The starting design is an antibody Fv that lies across a helical face of a toxin from Bacteroidota and reaches onto the neighboring strand and loop. Structures and outcomes alike are computed, so every statement about binding rests on a prediction rather than a measurement.

The target: MAKVILRQEAIDDLNDIWDYTFEKWSEKQADRYYLTLKFACMQIGENPELGKQYDGINSNLLGLRTGKHIIFYQQIAEDEIEIIRILHERMDLKNRIDE

The starting design, numbered sequentially along each chain: VH: EVQLVQSGGDLVQPGGSLRLSCAVSGFTFSKYYMTWVRQAPGRGLEWVSLIYLAGNTNYADSVKGRFTISRDNSKNTLYLQMNSLRVEDTAVYYCARVVVTGSGGLAIDYWGQGTLVTVSS VL: DIQMTQSPSALSASVGDRVTITCQASQDVYEFLNWYQQKPGKAPKLLIYDASTLQTGVPSRFSGGGSGTDFTFTISSLQPEDIATYYCHQFDWQTSTFGQGTKVELK

The two are predicted to dock like this:
């Protein structure tokens, strides 16, 4: 089981997703989706092989799709995973990850 | 070949206990989430419990506090400990393998054959 | 808690008929929707996951569609071996709920 660290940009992404979901739907839906994404992040630590490779964006970059978003991560040590970004599947992923 | 072989079903009285077992083969057990699903006679499917890789667990409200899901990766075996059994727990219990899908959701891709638990005075 | 409502509860159809079953979720479940087939006395079998993706080895007469809260399952030309009960299933990292099932019988 790997330690999972969220980069500050990924934390900001989660908060933006919560705010958007709240504004469009409800607090209940926002809470549910936020927790679904957070739990998926924790499960990446249990099984880093869950995601697909996104070599066209960055070598060693993995992404796990969850709902409408992709959780991008890298293994930064044998037992350590960093969550880089959590981006909507329709965004310009290459551009947004490099920000 | 993926196989899930179930055992431990029995007739028990209300308030009793029973432990179900599910021995697996044909895949790396420690890399898969596992679940129990039950089906009362003549009724639909009802999810019971899920166990993750690091030992986190989740339960249906109807069984919380009474049922315990566990796994022994060294024996390739999934367990369901059922305590304080009630008549409404009477069902066929299926163990099942869980996979992460391309959308990031979950699905059950292999099922055991089921084992009957009858709770009757 | 997420509730899954299937319609109809039962149907009768002839061989060759198009069969459609619907499933409605009480909340947005994205594409986290599966369909299972269960024949009498047997364990369920996965047919469709991610709302519309056929499981390996499943005949192409089976299809699924929808997203969010409204989903459909279709058998394009019913065969005798398709007589079964069909379940939709919402399943994600947090929640798991089956529909009540739809029994498909020969007319």
């Amino acid at each position: 089981m790997a330690k999972v660290i969220l980069r500050q940009e990924a934390i900001d992404d989660l908060n933006d997703i919560w705010d958007y979901t709240f504004e469009k739907w409800s607090e209940k839906q926002a809470d549910r989706y936020y927790l679904t994404l957070k739990f998926a992040c924790m499960q990446i630590g249990e099984n880093p092989e869950l995601g697909k490779q996104y070599d066209g964006i960055n070598s060693n970059l993995l992404g796990l799709r969850t709902g409408k978003h992709i959780i991008f991560y890298q293994q930064i040590a044998e037992d350590e995973i960093e969550i880089i970004r959590i981006l909507h599947e329709r965004m310009d992923l290459k551009n947004r990850i490099d920000e | 070949e993926v196989q899930l072989v179930q055992s431990g079903g029995d007739l028990v009285q209300p308030g009793g206990s029973l432990r179900l077992s599910c021995a697996v083969s044909g895949f790396t057990f420690s890399k898969y989430y596992m679940t129990w699903v039950r089906q009362a006679p003549g009724r639909g499917l009802e999810w019971v419990s899920l166990i993750y890789l690091a030992g986190n667990t989740n339960y249906a409200d109807s069984v919380k506090g009474r049922f315990t899901i566990s796994r022994d990766n060294s024996k390739n075996t999934l367990y369901l400990q059922m305590n304080s059994l009630r008549v409404e727990d009477t069902a066929v219990y299926y163990c099942a393998r869980v996979v992460v899908t391309g959308s990031g959701g979950l699905a059950i891709d292999y099922w055991g054959q089921g084992t009957l638990v009858t709770v009757s005075s | 808690d997420i509730q899954m409502t299937q319609s109809p509860s039962a149907l009768s159809a002839s061989v060759g008929d198009r069969v459609t079953i619907t499933c409605q979720a009480s909340q947005d479940v994205y594409e986290f929707l599966n369909w299972y087939q269960q024949k009498p006395g047997k364990a369920p079998k996965l047919l469709i996951y991610d709302a519309s993706t056929l499981q390996t080895g499943v005949p192409s007469r089976f299809s699924g569609g929808g997203s969010g809260t409204d989903f459909t399952f279709t058998i394009s030309s019913l065969q005798p071996e398709d007589i079964a009960t069909y379940y939709c299933h919402q399943f994600d990292w947090q929640t798991s709920t089956f529909g009540q099932g739809t029994k498909v019988e020969l007319k």

The heavy chain's CDR-H1 and CDR-H2 cover target F39, Q43, E46 and N47, while CDR-H3 touches target L50 and hydrogen bonds to R65 and G67. The light chain spans the target helix from Q29 to Q43, and its E31 and D92 form salt bridges with target R65 and R32, respectively. Each new design is built on the incumbent, the best so far, and compared with it.

The first substitution is S to G at heavy position 103. The design is predicted to bind far worse, and no reliable pose emerges. Serine makes a backbone-to-backbone hydrogen bond with target G67. Glycine could make the same bond, but its flexibility may leave CDR-H3 less firmly shaped.

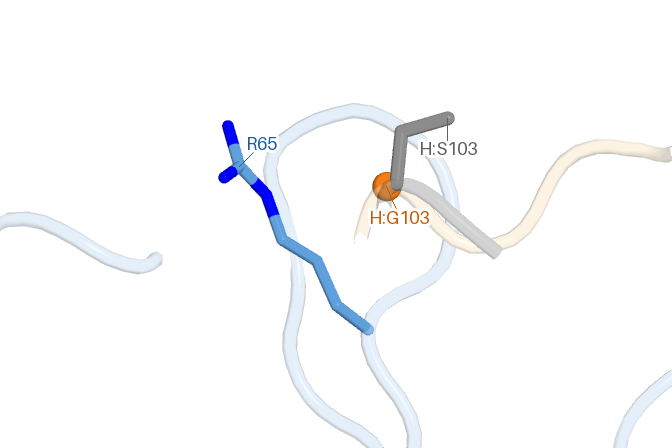
S to G at heavy 103 near target R65, with the old side chain in gray, the new in orange and target residues in blue. Dashes in these pictures mark polar contacts in a single prediction; the text goes by what most predictions agree on, which may be fewer bonds.

Three light-chain substitutions come together: D to S at position 28, Y to F at 30 and F to Y at 32. The design scores level with the incumbent, which stays. Light S28 keeps a backbone hydrogen bond to target R32 but loses the one to Q29. Light F30 also gives up a bond to Q29, while still lying against target Y33, G67 and K68. Light Y32 trades contact with target T66 for a bond to the G67 backbone. Gains and losses may cancel.

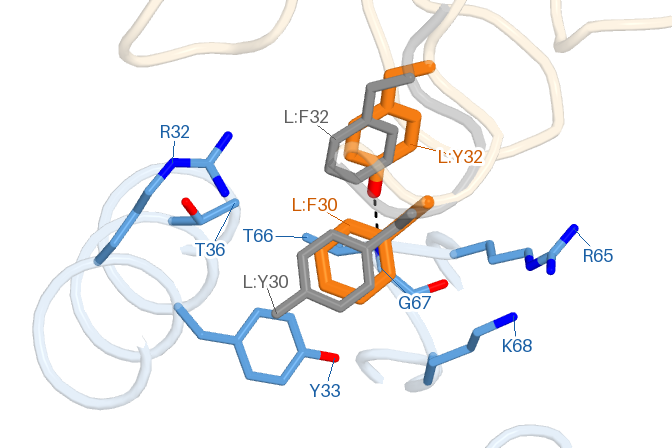
Y to F at light 30 and F to Y at light 32, among target Y33, T66, G67 and K68.

The next design combines Y to F at heavy position 52, V to I at heavy 99 and E to D at light 31. It scores far below the incumbent and cannot be placed with confidence. Heavy Y52 rests on target F39 and Q43, whereas heavy V99 has no stable contact. Aspartate may be too short to preserve light E31's salt bridge with target R65, though the substitutions cannot be judged separately.

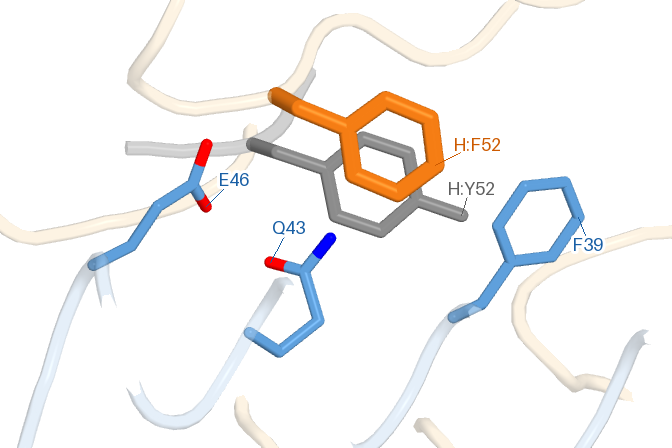
Y to F at heavy 52, beside target F39, Q43 and E46.

In CDR-H2, the heavy chain takes Y to I at position 52, L to Y at 53 and N to S at 56. Predicted binding is far worse, with no dependable pose. Heavy N56 only grazes the target, but the other substitutions remove a ring from target F39 and Q43 and introduce one where leucine fits against E46 and N47. Either could spoil the fit.

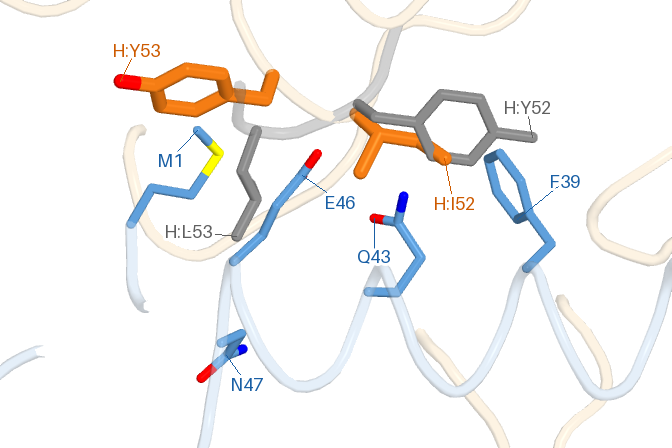
L to Y at heavy 53 and Y to I at heavy 52, laid onto the earlier pose near target F39, Q43, E46 and N47.

K to L at heavy position 31 is paired with V to W at light 29. This design falls far below the incumbent and finds no convincing placement. The original residues merely brush target N47 and R32, respectively, so lost contacts explain little. Tryptophan may be too bulky for its place in CDR-L1.

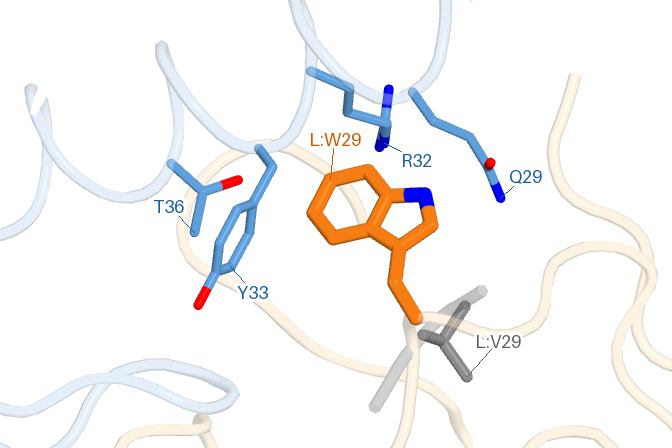
V to W at light 29, near target Q29, R32, Y33 and T36.

With V to L at heavy position 100, the design is predicted to bind far worse, and its pose is uncertain. Valine sits against target L50. Leucine is also hydrophobic, but it is longer and branches farther from the backbone, which suggests that shape matters here.

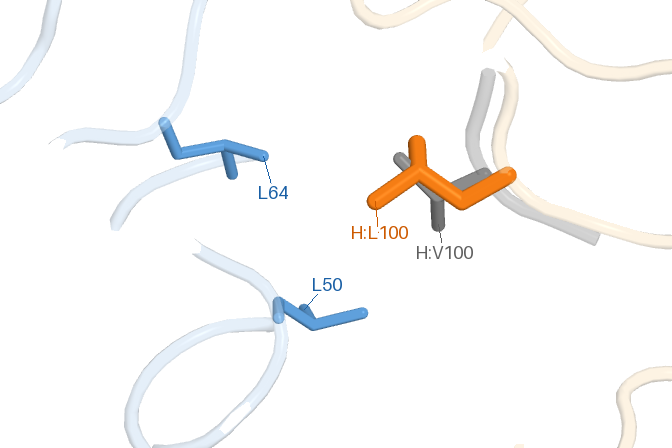
V to L at heavy 100, beside target L50 and L64.

Next comes Q to L at light position 27. The design scores far above the incumbent and replaces it. Glutamine only skims target K28, Q29 and R32, whereas leucine settles against them. These polar residues have hydrocarbon stems that a nonpolar side chain can cover, a plausible source of the gain. Nearby, light T95 gains a hydrogen bond to target R32 as light D28 loses its backbone bond to that residue.

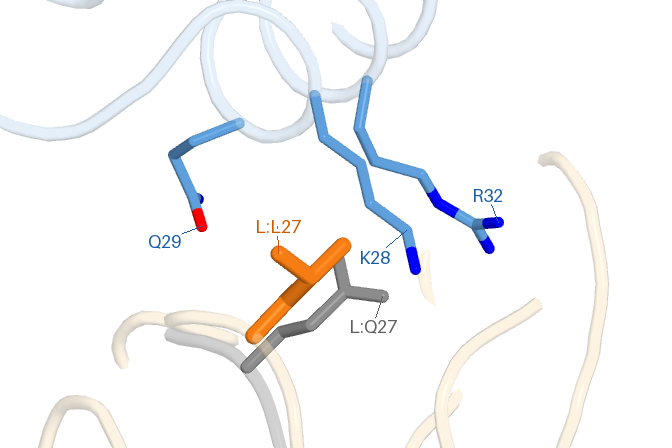
Q to L at light 27, beside target K28, Q29 and R32.

Y to W at heavy position 52 comes with Y to T at light 30. The pair is predicted to bind worse and is dropped. Tryptophan keeps target F39 but shifts from Q43 to M42 and E46. Heavy Y33 gains a hydrogen bond to target E46, while heavy L53 loses its own. Threonine retains only target G67 from the tyrosine's broad footprint, and light L27 slips off target R32. Either substitution could be responsible.

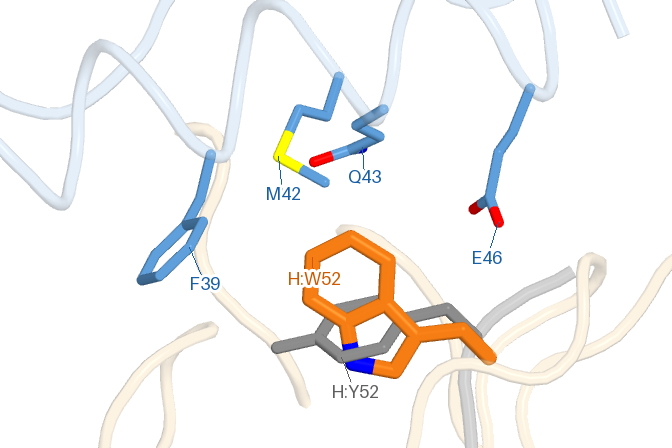
Y to W at heavy 52, among target F39, M42, Q43 and E46.

Another design carries Y to W at heavy position 33, S to K at heavy 103 and D to K at light 92. It scores far below the incumbent, without a trustworthy pose. The original residues bond to target Q43, G67 and R32, respectively. Reversing the charge at light 92 would turn a salt bridge into repulsion, a likely but unisolated cause.

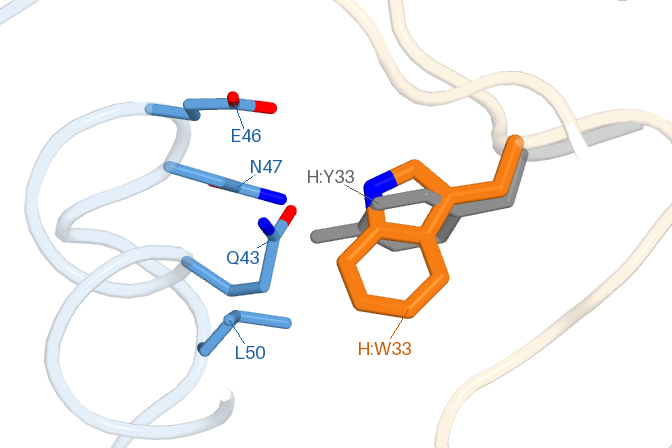
Y to W at heavy 33, laid onto the earlier pose near target Q43, E46, N47 and L50.

K to N at heavy position 31 and Y to H at heavy 52 join Q to E at light 94. Binding is predicted to be far worse, and the placement is unresolved. Heavy K31 has little contact to lose, but histidine offers target F39 a smaller, more polar ring. Light Q94 hydrogen bonds to target T36 and the R32 backbone, and glutamate lacks the amide donor that a backbone carbonyl would need.

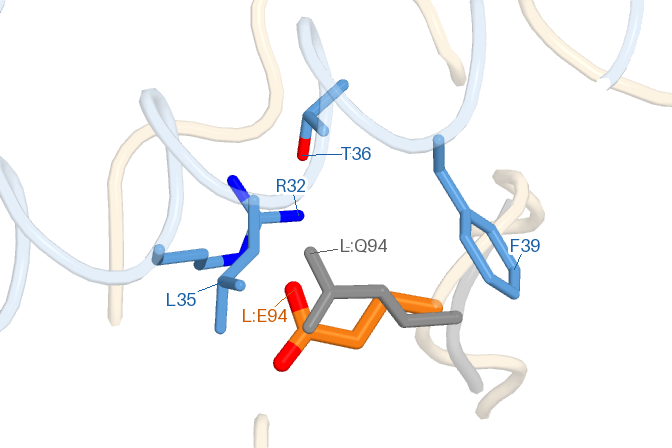
Q to E at light 94, among target R32, L35, T36 and F39.

Two heavy-chain tyrosines change, Y to H at position 33 and Y to A at 52. The result lies far below the incumbent, with no settled pose. Both tyrosines touch target Q43. Histidine may not reach far enough to keep heavy Y33's hydrogen bond, and alanine would leave target F39 less covered.

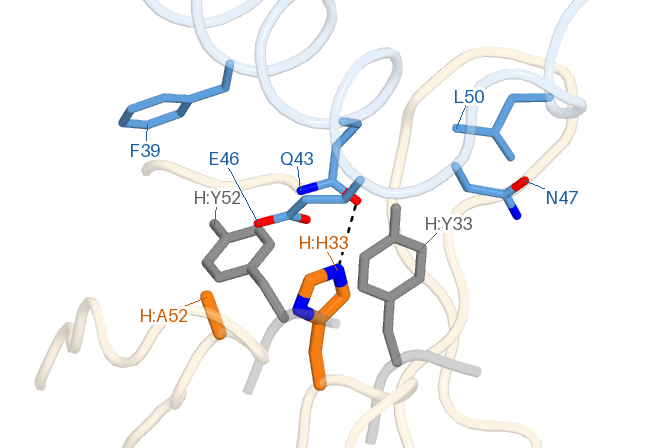
Y to H at heavy 33 and Y to A at heavy 52, near target F39, Q43 and E46.

Y to F at heavy position 52 returns, now with A to S at heavy 54 and Q to V at light 94. The design is predicted to bind better and becomes the incumbent. Phenylalanine preserves the contacts with target F39 and Q43, so it probably does not explain the earlier drop by itself. Serine keeps the backbone bond to target E46 and adds one through its hydroxyl. Valine exchanges glutamine's hydrogen bonds for packing against target R32, L35 and T36. The added bond and the nonpolar fit could each contribute.

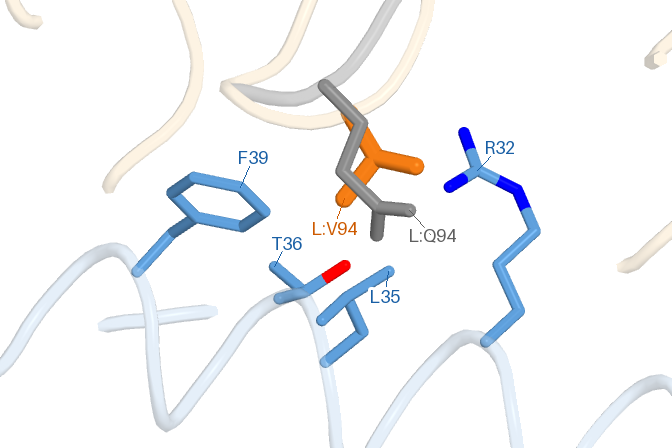
Q to V at light 94, among target R32, L35, T36 and F39.

The heavy chain then takes Y to N at position 32 and F to Y at 52. This design scores above the incumbent, and both substitutions are carried forward. Neither residue at heavy 32 contacts the target consistently, and the restored tyrosine keeps target Q43 but loses F39. The contacts do not explain the gain.

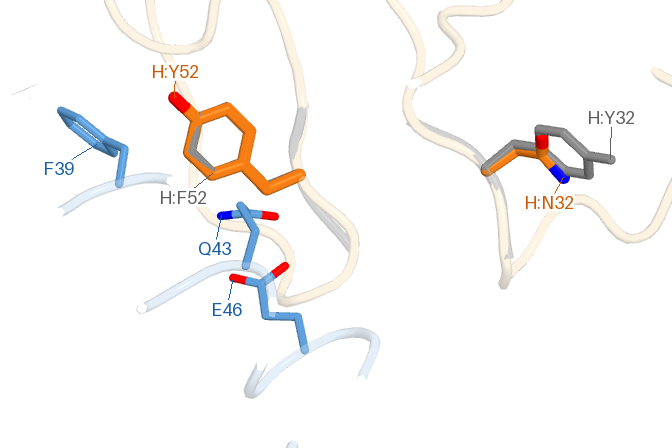
F to Y at heavy 52 and Y to N at heavy 32, with target F39, Q43 and E46.

After W to V at light position 93, predicted binding is far worse. Tryptophan spans target F39, A40 and Q43, while valine reaches only T36 and F39. Heavy V100 and light D28 pick up contacts, but heavy L53 and S54 each lose a hydrogen bond to target E46, and L53 leaves target N47. The large ring appears to help seat both chains.

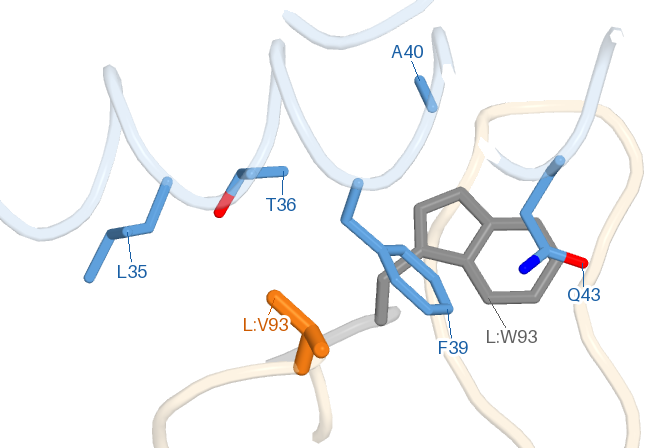
W to V at light 93, beside target T36, F39, A40 and Q43.

L to V at heavy position 53 gives a design that scores far below the incumbent. Leucine lies against target E46 and N47 and bonds to E46 through its backbone, whereas valine hardly reaches E46. Light L27 also loses target Q29 and R32, suggesting that the shorter side chain unsettles the whole Fv.

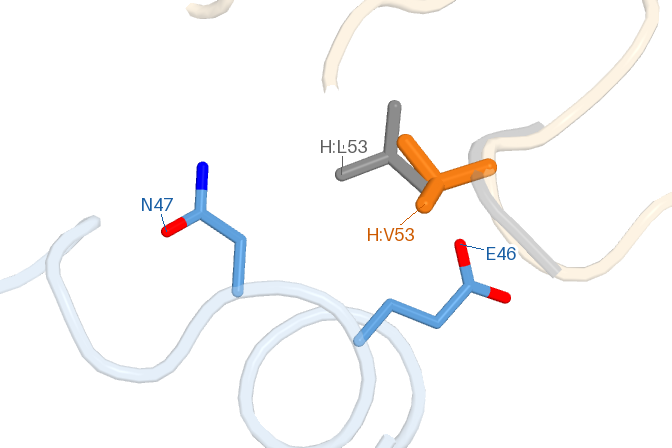
L to V at heavy 53, beside target E46 and N47.

With Y to V at light position 30, the design is predicted to bind worse. Valine keeps target G67 and K68 but loses Y33 and the hydrogen bond to Q29. Light L27 also loses target R32, and light F32 loses target T66. Since phenylalanine keeps the packing in a design that scores level, and threonine does not, the ring probably matters more than the hydroxyl.

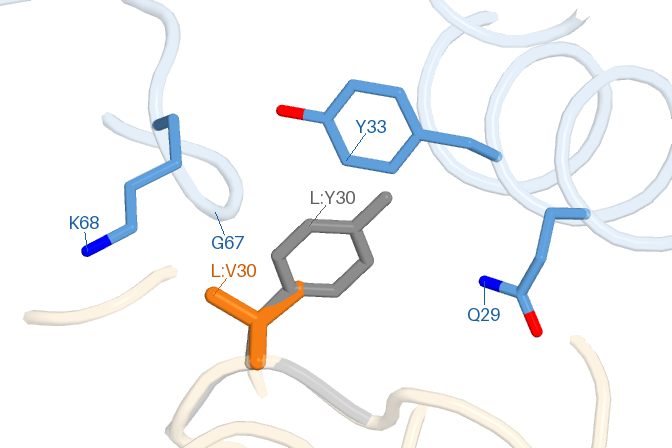
Y to V at light 30, among target Q29, Y33, G67 and K68.

Y to Q at heavy position 33 is combined with D to Y at light 92 and W to N at light 93. The design scores far below the incumbent and yields no credible pose. It removes the tyrosine bonded to target Q43, the charge paired with R32 and the ring over F39 and A40, and any of these losses could matter.

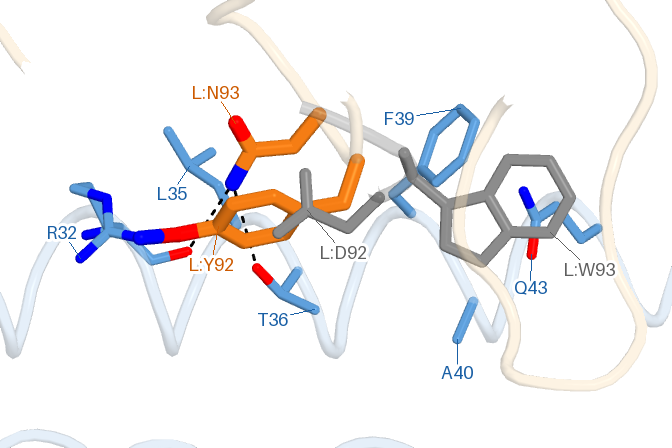
W to N at light 93 and D to Y at light 92, near target R32, F39, A40 and Q43.

The best design overall carries Y to N at heavy 32, A to S at heavy 54, Q to L at light 27 and Q to V at light 94, with heavy 52 back to tyrosine. It has a confidently modelled interface and is predicted to bind far better than the start.

Its sequence: VH: EVQLVQSGGDLVQPGGSLRLSCAVSGFTFSKNYMTWVRQAPGRGLEWVSLIYLSGNTNYADSVKGRFTISRDNSKNTLYLQMNSLRVEDTAVYYCARVVVTGSGGLAIDYWGQGTLVTVSS VL: DIQMTQSPSALSASVGDRVTITCQASLDVYEFLNWYQQKPGKAPKLLIYDASTLQTGVPSRFSGGGSGTDFTFTISSLQPEDIATYYCHQFDWVTSTFGQGTKVELK

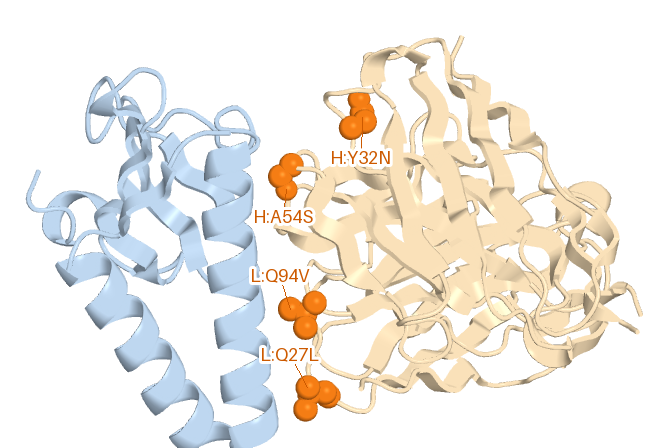
The final complex, with the target in pale blue, the binder in pale orange and side chains that differ from the start as orange spheres.

Against this target, the predictions favor leucine at light 27 over target K28, Q29 and R32, tryptophan at light 93 over target F39, A40 and Q43, and an aromatic ring at light 30 between the helix and the G67 loop. On the heavy chain they favor leucine at 53 against target E46 and N47, valine at 100 against target L50, and serine at 103 beside target G67.

Support from combined substitutions is less direct. It points to tyrosine at heavy 33 and tyrosine or phenylalanine at heavy 52 around target Q43, a small hydrogen bond donor at heavy 54 for target E46, and a compact nonpolar residue at light 94 by target L35. It also favors keeping light E31 and D92 opposite the target's arginines. The predictions argue most clearly against shrinking light Y30, light W93 or heavy L53, lengthening heavy V100, and placing glycine at heavy 103. Even a swap between similar hydrophobic residues can be costly when it changes their reach.